A glutamate on a β-strand marks one side of this site, next to a shallow patch of alanine and isoleucine side chains bordered by asparagine and glutamine. The target was a gamma-butyrobetaine hydroxylase-like N-terminal domain-containing protein from Verrucomicrobiota, and the binder a 119-residue nanobody.

Target sequence: MQTPVNIQIIGNEVAIAWDDGAETYFRSEDLRAASPSAENVGERDILGQRHGGDDRTRFPGVTVTGWERVGGYALRFDFSDGHRTGIYSFEYLRQLAARLRA

Starting nanobody: QLQLVESGGGLVQPGGSLRLSCEASGFTSSNYWMYWYRQAPGKQRELVAFILSSGRALYADSVKGRFTISRDNAKNTVYLQMNSLRPEDTAIYYCAKDRPGGILGLLYWGKGTPVTVSS

Nothing was measured: the structures were predicted, and the effect of each swap was inferred from the computed interface. Numbering runs sequentially along each chain, without an antibody scheme.

In the starting model, the nanobody's CDR1 laid W33 across the target's strands, while CDR2 gathered around that glutamate, target E23, and reached to I10, E13 and Y25. CDR3 met target V5, N6 and W67. This design was the first running best.

Under Y35N/R56N/Y59F, the predicted affinity hardly moved, and the starting design stayed. In CDR1, Y35 had hydrogen-bonded to target N6 and leaned on Q8; the asparagine bonded to Q8 instead. In CDR2, N56 still lay against target Y25 but lacked the arginine's hydrogen bond to it and salt bridge to E13, while position 59 only grazed the target either way. Binder L52 and L58 picked up contact with Y25, which may have offset the losses.

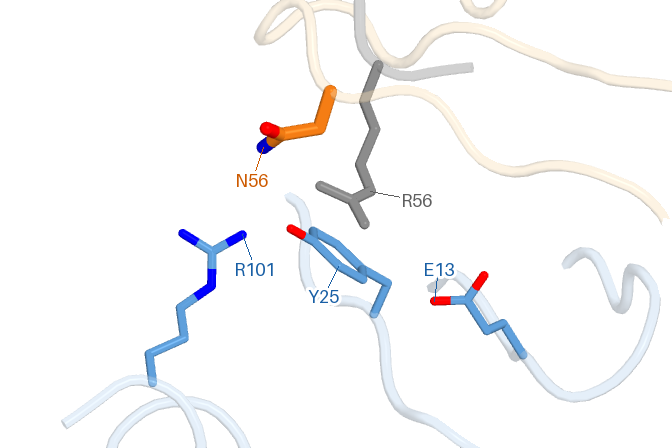
R56N near target E13 and Y25, with the old side chain in gray, the new one in orange and target residues in blue. The close-ups each come from a single predicted structure, whose polar contacts are dashed; only those that persist from model to model count as bonds in the text.

F50N/Y59L seemed to diminish predicted affinity sharply. The ring of CDR2's F50 had covered target Q8, I10 and A15, and the variant could not be placed reliably on the target. Since binder Y59 only brushed I10, I suspect the loss of that hydrophobic cover, though the swaps were not separated.

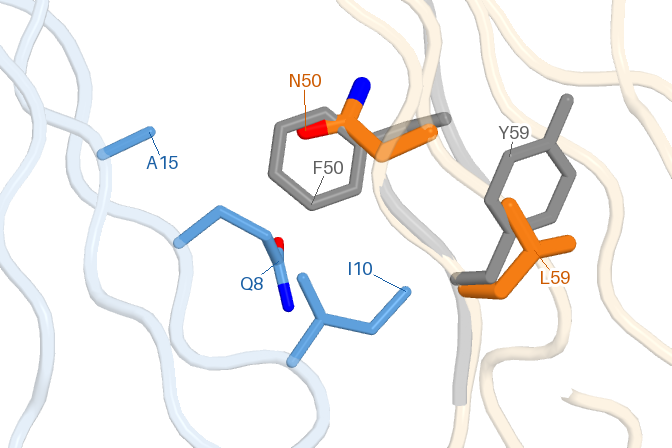
F50N/Y59L with target Q8, I10 and A15.

Modelled binding after W33M deteriorated badly. The binder's indole had spanned target N6, I7 and Q8 on one strand and A15, I16 and A17 on the next, while hydrogen-bonding to E23. With methionine, no convincing complex emerged. A thin, flexible side chain presumably replaces neither the broad ring nor its NH donor.

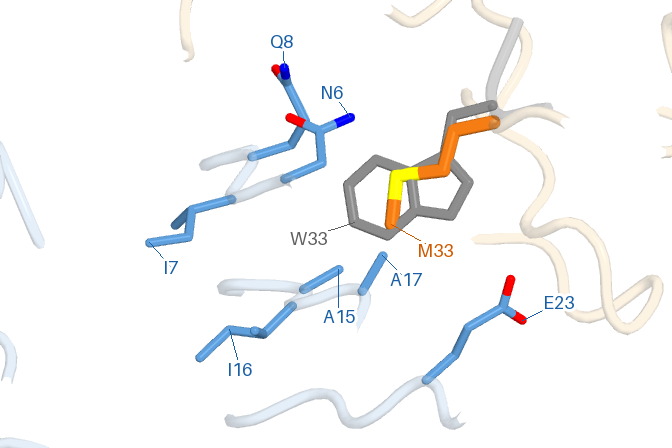
W33M over target N6 to Q8, A15 to A17 and E23.

The Y35S variant was predicted to be a weaker binder than the running best. Serine gave up the tyrosine's hold on target N6 and Q8, and new contacts from framework D61 and K64 to the target's G11–N12 loop apparently did not compensate. Asparagine had still reached Q8 in the earlier combination, so serine may simply be too short.

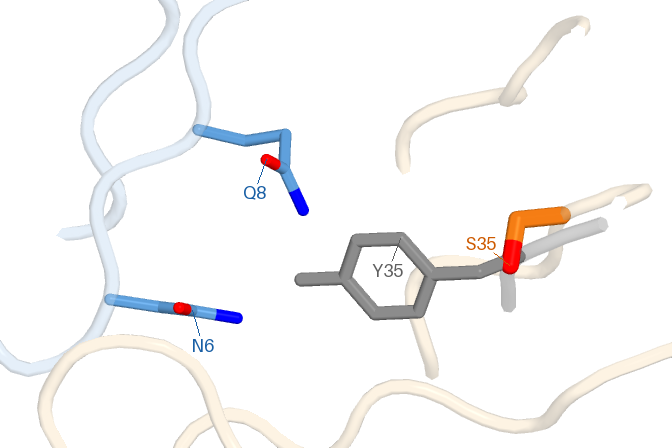
Y35S beside target N6 and Q8.

Under L104I, the computed affinity moved upward, and this variant became the running best. The CDR3 leucine had rested on target V5, N6 and W67; isoleucine kept those partners and added I7. Branching closer to the backbone probably fits the same hydrophobic volume more snugly against this strand.

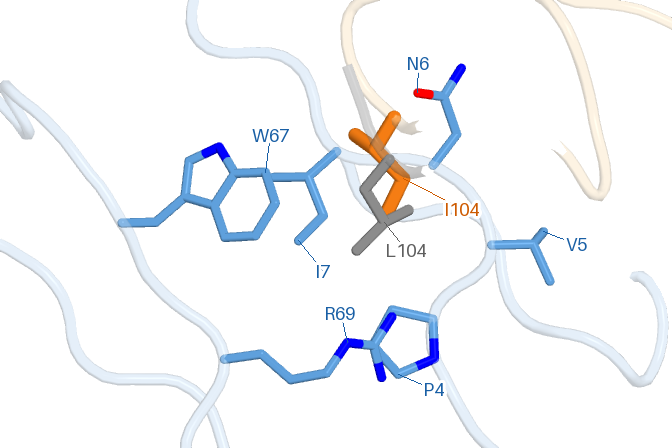
L104I among target V5, N6, I7 and W67.

F50R/S54F appeared to cut predicted affinity severely, leaving no dependable docking. It put a charge where binder F50 had covered target Q8, I10 and A15, and removed the S54 hydroxyl that had bonded to target E23. Either could be responsible, although arginine looks particularly ill-suited to burial against isoleucine and alanine.

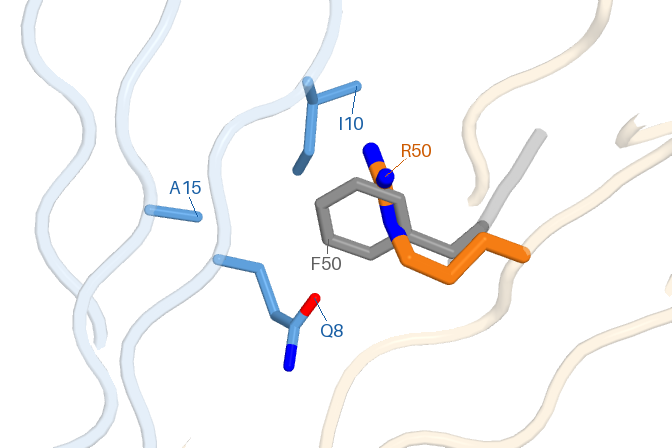
F50R facing target Q8, I10 and A15.

Predicted binding after W33V fell steeply, and the nanobody found no well-defined position. Valine is hydrophobic, but too small to bridge target N6 and Q8 to the A15–A17 stretch, and its side chain cannot hydrogen-bond to E23. As with methionine, greasiness alone seemed insufficient.

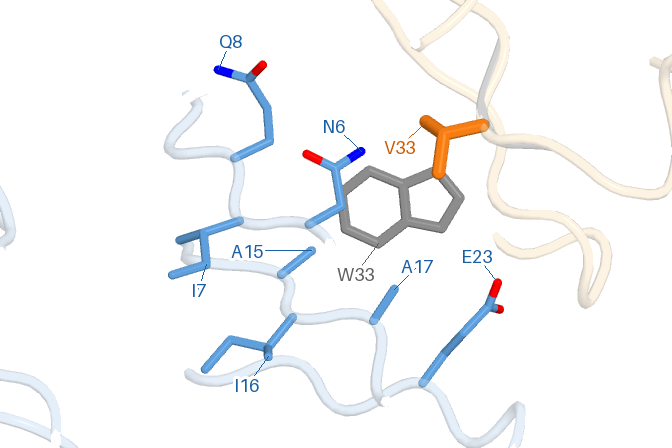
W33V laid onto the earlier design's pose, with target N6 to Q8, A15 to A17 and E23.

The W33T/S54Y/I104T variant was computed to bind far more weakly than the running best. It removed the binder's indole, replaced a serine bonded to target E23 with a bulky ring, and put a smaller, polar residue where isoleucine had met target V5, I7 and W67. No credible arrangement remained. The single swaps at W33 suggest that losing tryptophan would have sufficed, so this says little about the other two.

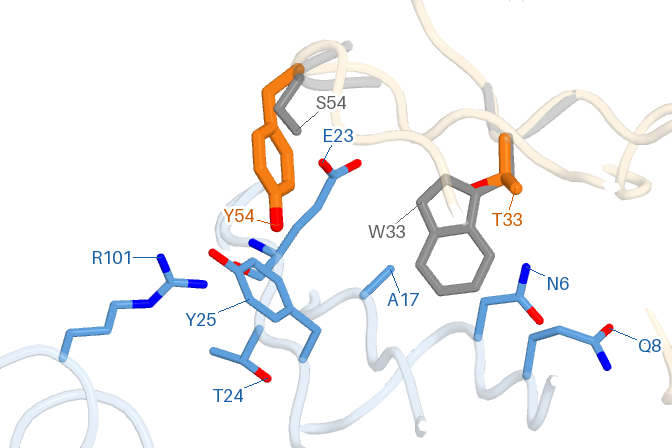
W33T and S54Y laid onto the earlier design's pose, near target N6, Q8, A17, E23 and Y25.

Under S53A/L107K, the predicted affinity rose substantially, and both swaps joined I104 in the running best. In CDR2, alanine surrendered the serine's side-chain hydrogen bond to target E23 but kept the backbone one. In CDR3, L107 had made no lasting contact, and lysine only skimmed target Q8. These contacts do not explain so large a gain, and neither swap can take the credit alone.

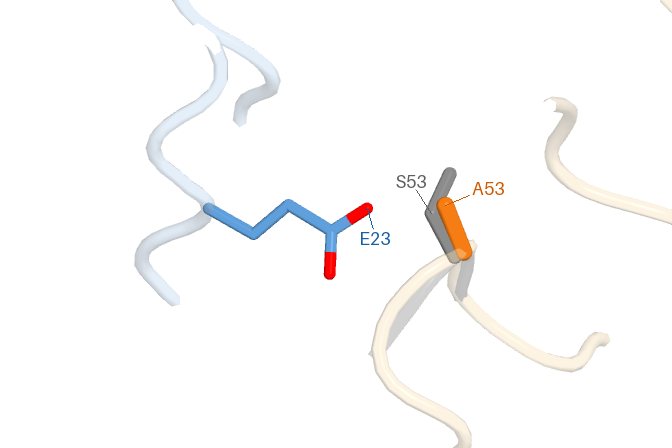
S53A next to target E23.

L58R seemed to weaken modelled affinity greatly. The CDR2 leucine had sat against target I10 and E13; arginine formed a salt bridge with E13 and touched Y25, but left I10. The binder also lost the backbone hydrogen bond from S54 to target E23 and the bond from R56 to Y25. The new charge pair was apparently poor payment for lost hydrophobic packing and disturbed neighbours.

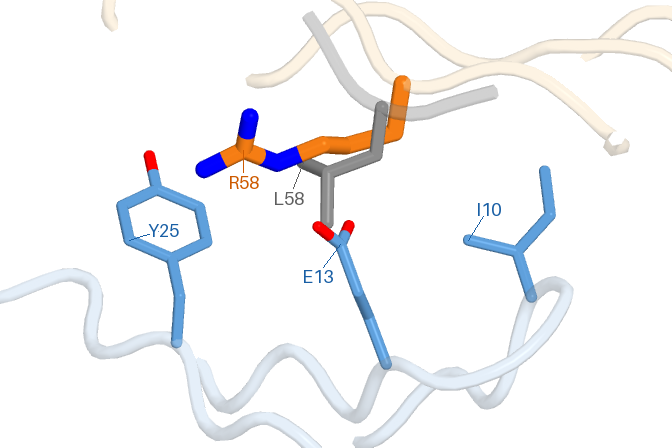
L58R with target I10, E13 and Y25.

Computed binding after F50Y/L58Y deteriorated drastically, with no trustworthy complex to inspect. Both binder positions had pressed on target I10, and F50 also on Q8 and A15. Hydroxyls may be hard to accommodate on this largely nonpolar patch, though the pair does not show which swap mattered more.

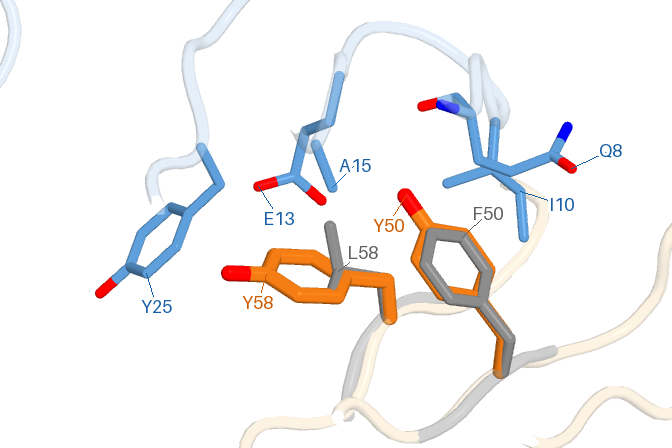
F50Y/L58Y laid onto the earlier design's pose, with target Q8, I10, E13, A15 and Y25.

The Y35F/A53P/R56G variant was a far weaker binder than the running best in the prediction, and its placement was uncertain. Each swap removed something: phenylalanine lacks the hydroxyl for target N6, proline has no backbone NH to offer E23, and glycine has no side chain to reach E13 or Y25. The blame could not be divided among them.

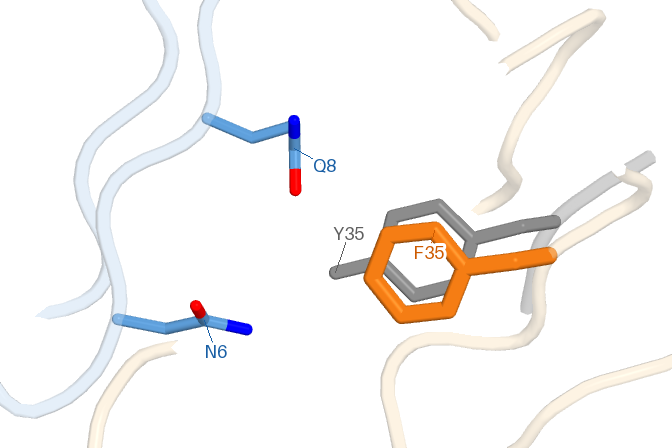
Y35F beside target N6 and Q8.

Under D98G, the expected affinity moved a long way down. The CDR3 aspartate had hydrogen-bonded to target N6, whereas glycine made no persistent contact, and the other contacts stood. That bond may be especially valuable, although glycine could also have loosened the loop.

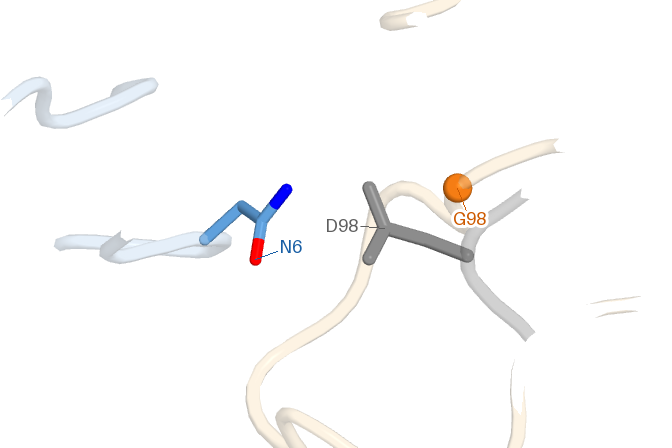
D98G near target N6.

S54H seemed to leave predicted affinity intact, and the running best kept its serine. Histidine preserved both the backbone and side-chain hydrogen bonds to target E23 and added some packing against it, to no evident benefit. This binder position can apparently take a larger residue that still donates a bond.

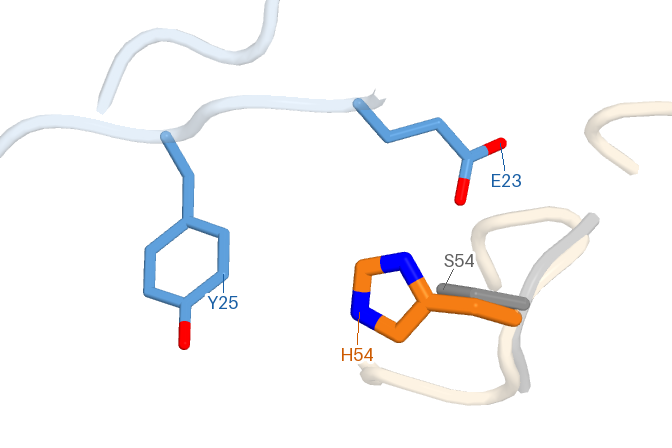
S54H with target E23 and Y25.

Modelled binding after N31R/A53V/L58F improved, and all three swaps were carried forward. Binder F58 retained the leucine's contacts with target I10 and E13 and extended to A15 and Y25. V53 kept the backbone bond to target E23, and position 31 in CDR1 made no stable contact before or after. The wider aromatic packing is the likeliest explanation, but it was not tested alone.

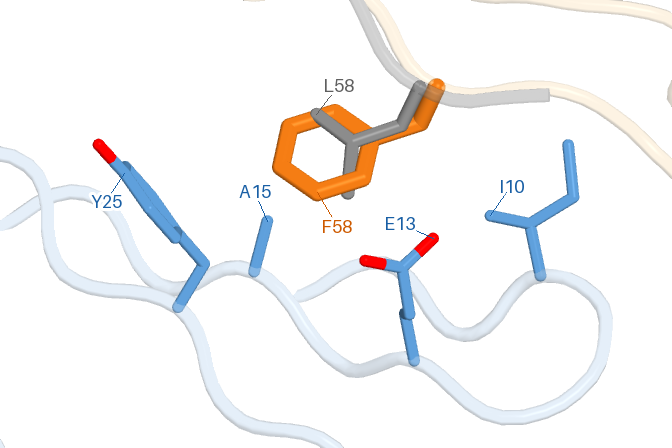
L58F against target I10, E13, A15 and Y25.

The F58Y variant was predicted to bind much more weakly than the running best. Tyrosine held only target I10, losing E13, A15 and Y25. The changes spread: binder L47 came away from target Q8 and I10, and Y35 from Q8, although binder S54 and D98 gained contacts. I take this to mean that the added hydroxyl did not fit and shifted the interface.

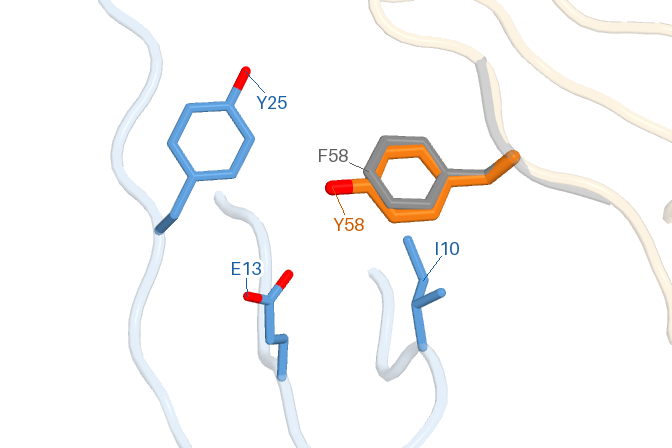
F58Y with the old binder laid onto the new pose, near target I10, E13 and Y25.

Under W33V, now tried on this later running best, the computed affinity again dropped steeply, and no reliable complex formed. The gains made elsewhere evidently could not replace the indole's coverage of the target's strands and its bond to E23.

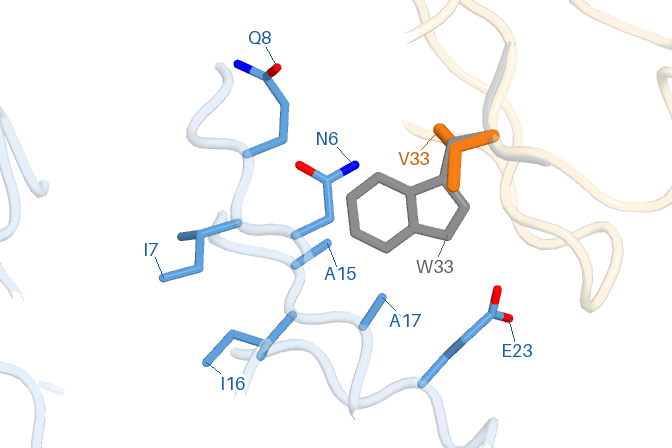
W33V laid onto the earlier design's pose, over target N6 to Q8, A15 to A17 and E23.

The best design overall carried N31R/S53V/L58F/L104I/L107K relative to the start. It was predicted to bind far better, with a confidently modelled interface.

Final nanobody: QLQLVESGGGLVQPGGSLRLSCEASGFTSSRYWMYWYRQAPGKQRELVAFILVSGRAFYADSVKGRFTISRDNAKNTVYLQMNSLRPEDTAIYYCAKDRPGGIIGLKYWGKGTPVTVSS

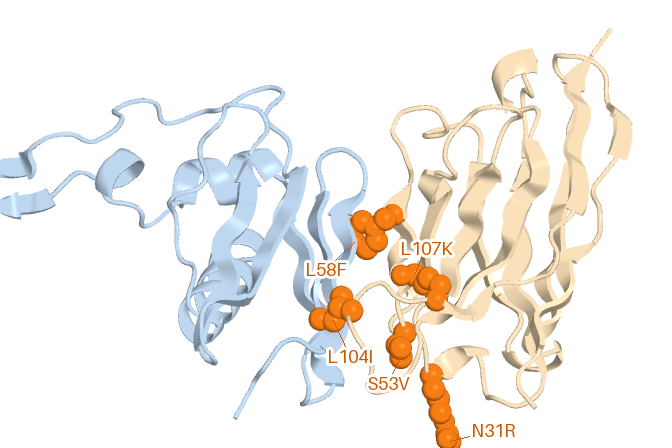
The whole final complex, with the target in pale blue, the binder in pale orange and side chains that differ from the start as orange spheres.

For this target, the predictions favored broad hydrophobic cover of the strands, edged with hydrogen bonds. On the binder, that meant tryptophan at 33 across target N6, Q8 and A15–A17, phenylalanines at 50 and 58 around I10 and A15, and isoleucine at 104 against V5, I7 and W67. The evidence for F50 came only from combined swaps. Target N6 was well served by binder D98 and Y35, and target E23 by the backbone at 53 and 54 plus a serine or histidine donor at 54. Alanine or valine at 53, K107 and R31 belonged to favorable combinations, while the R56 salt bridge appeared dispensable in one variant.

The predictions argued against shrinking W33, cutting 35 or 98 back until they no longer reach the target, and putting arginine or tyrosine at 58. Less directly, they also disfavored polar or charged groups at 50 and proline at 53.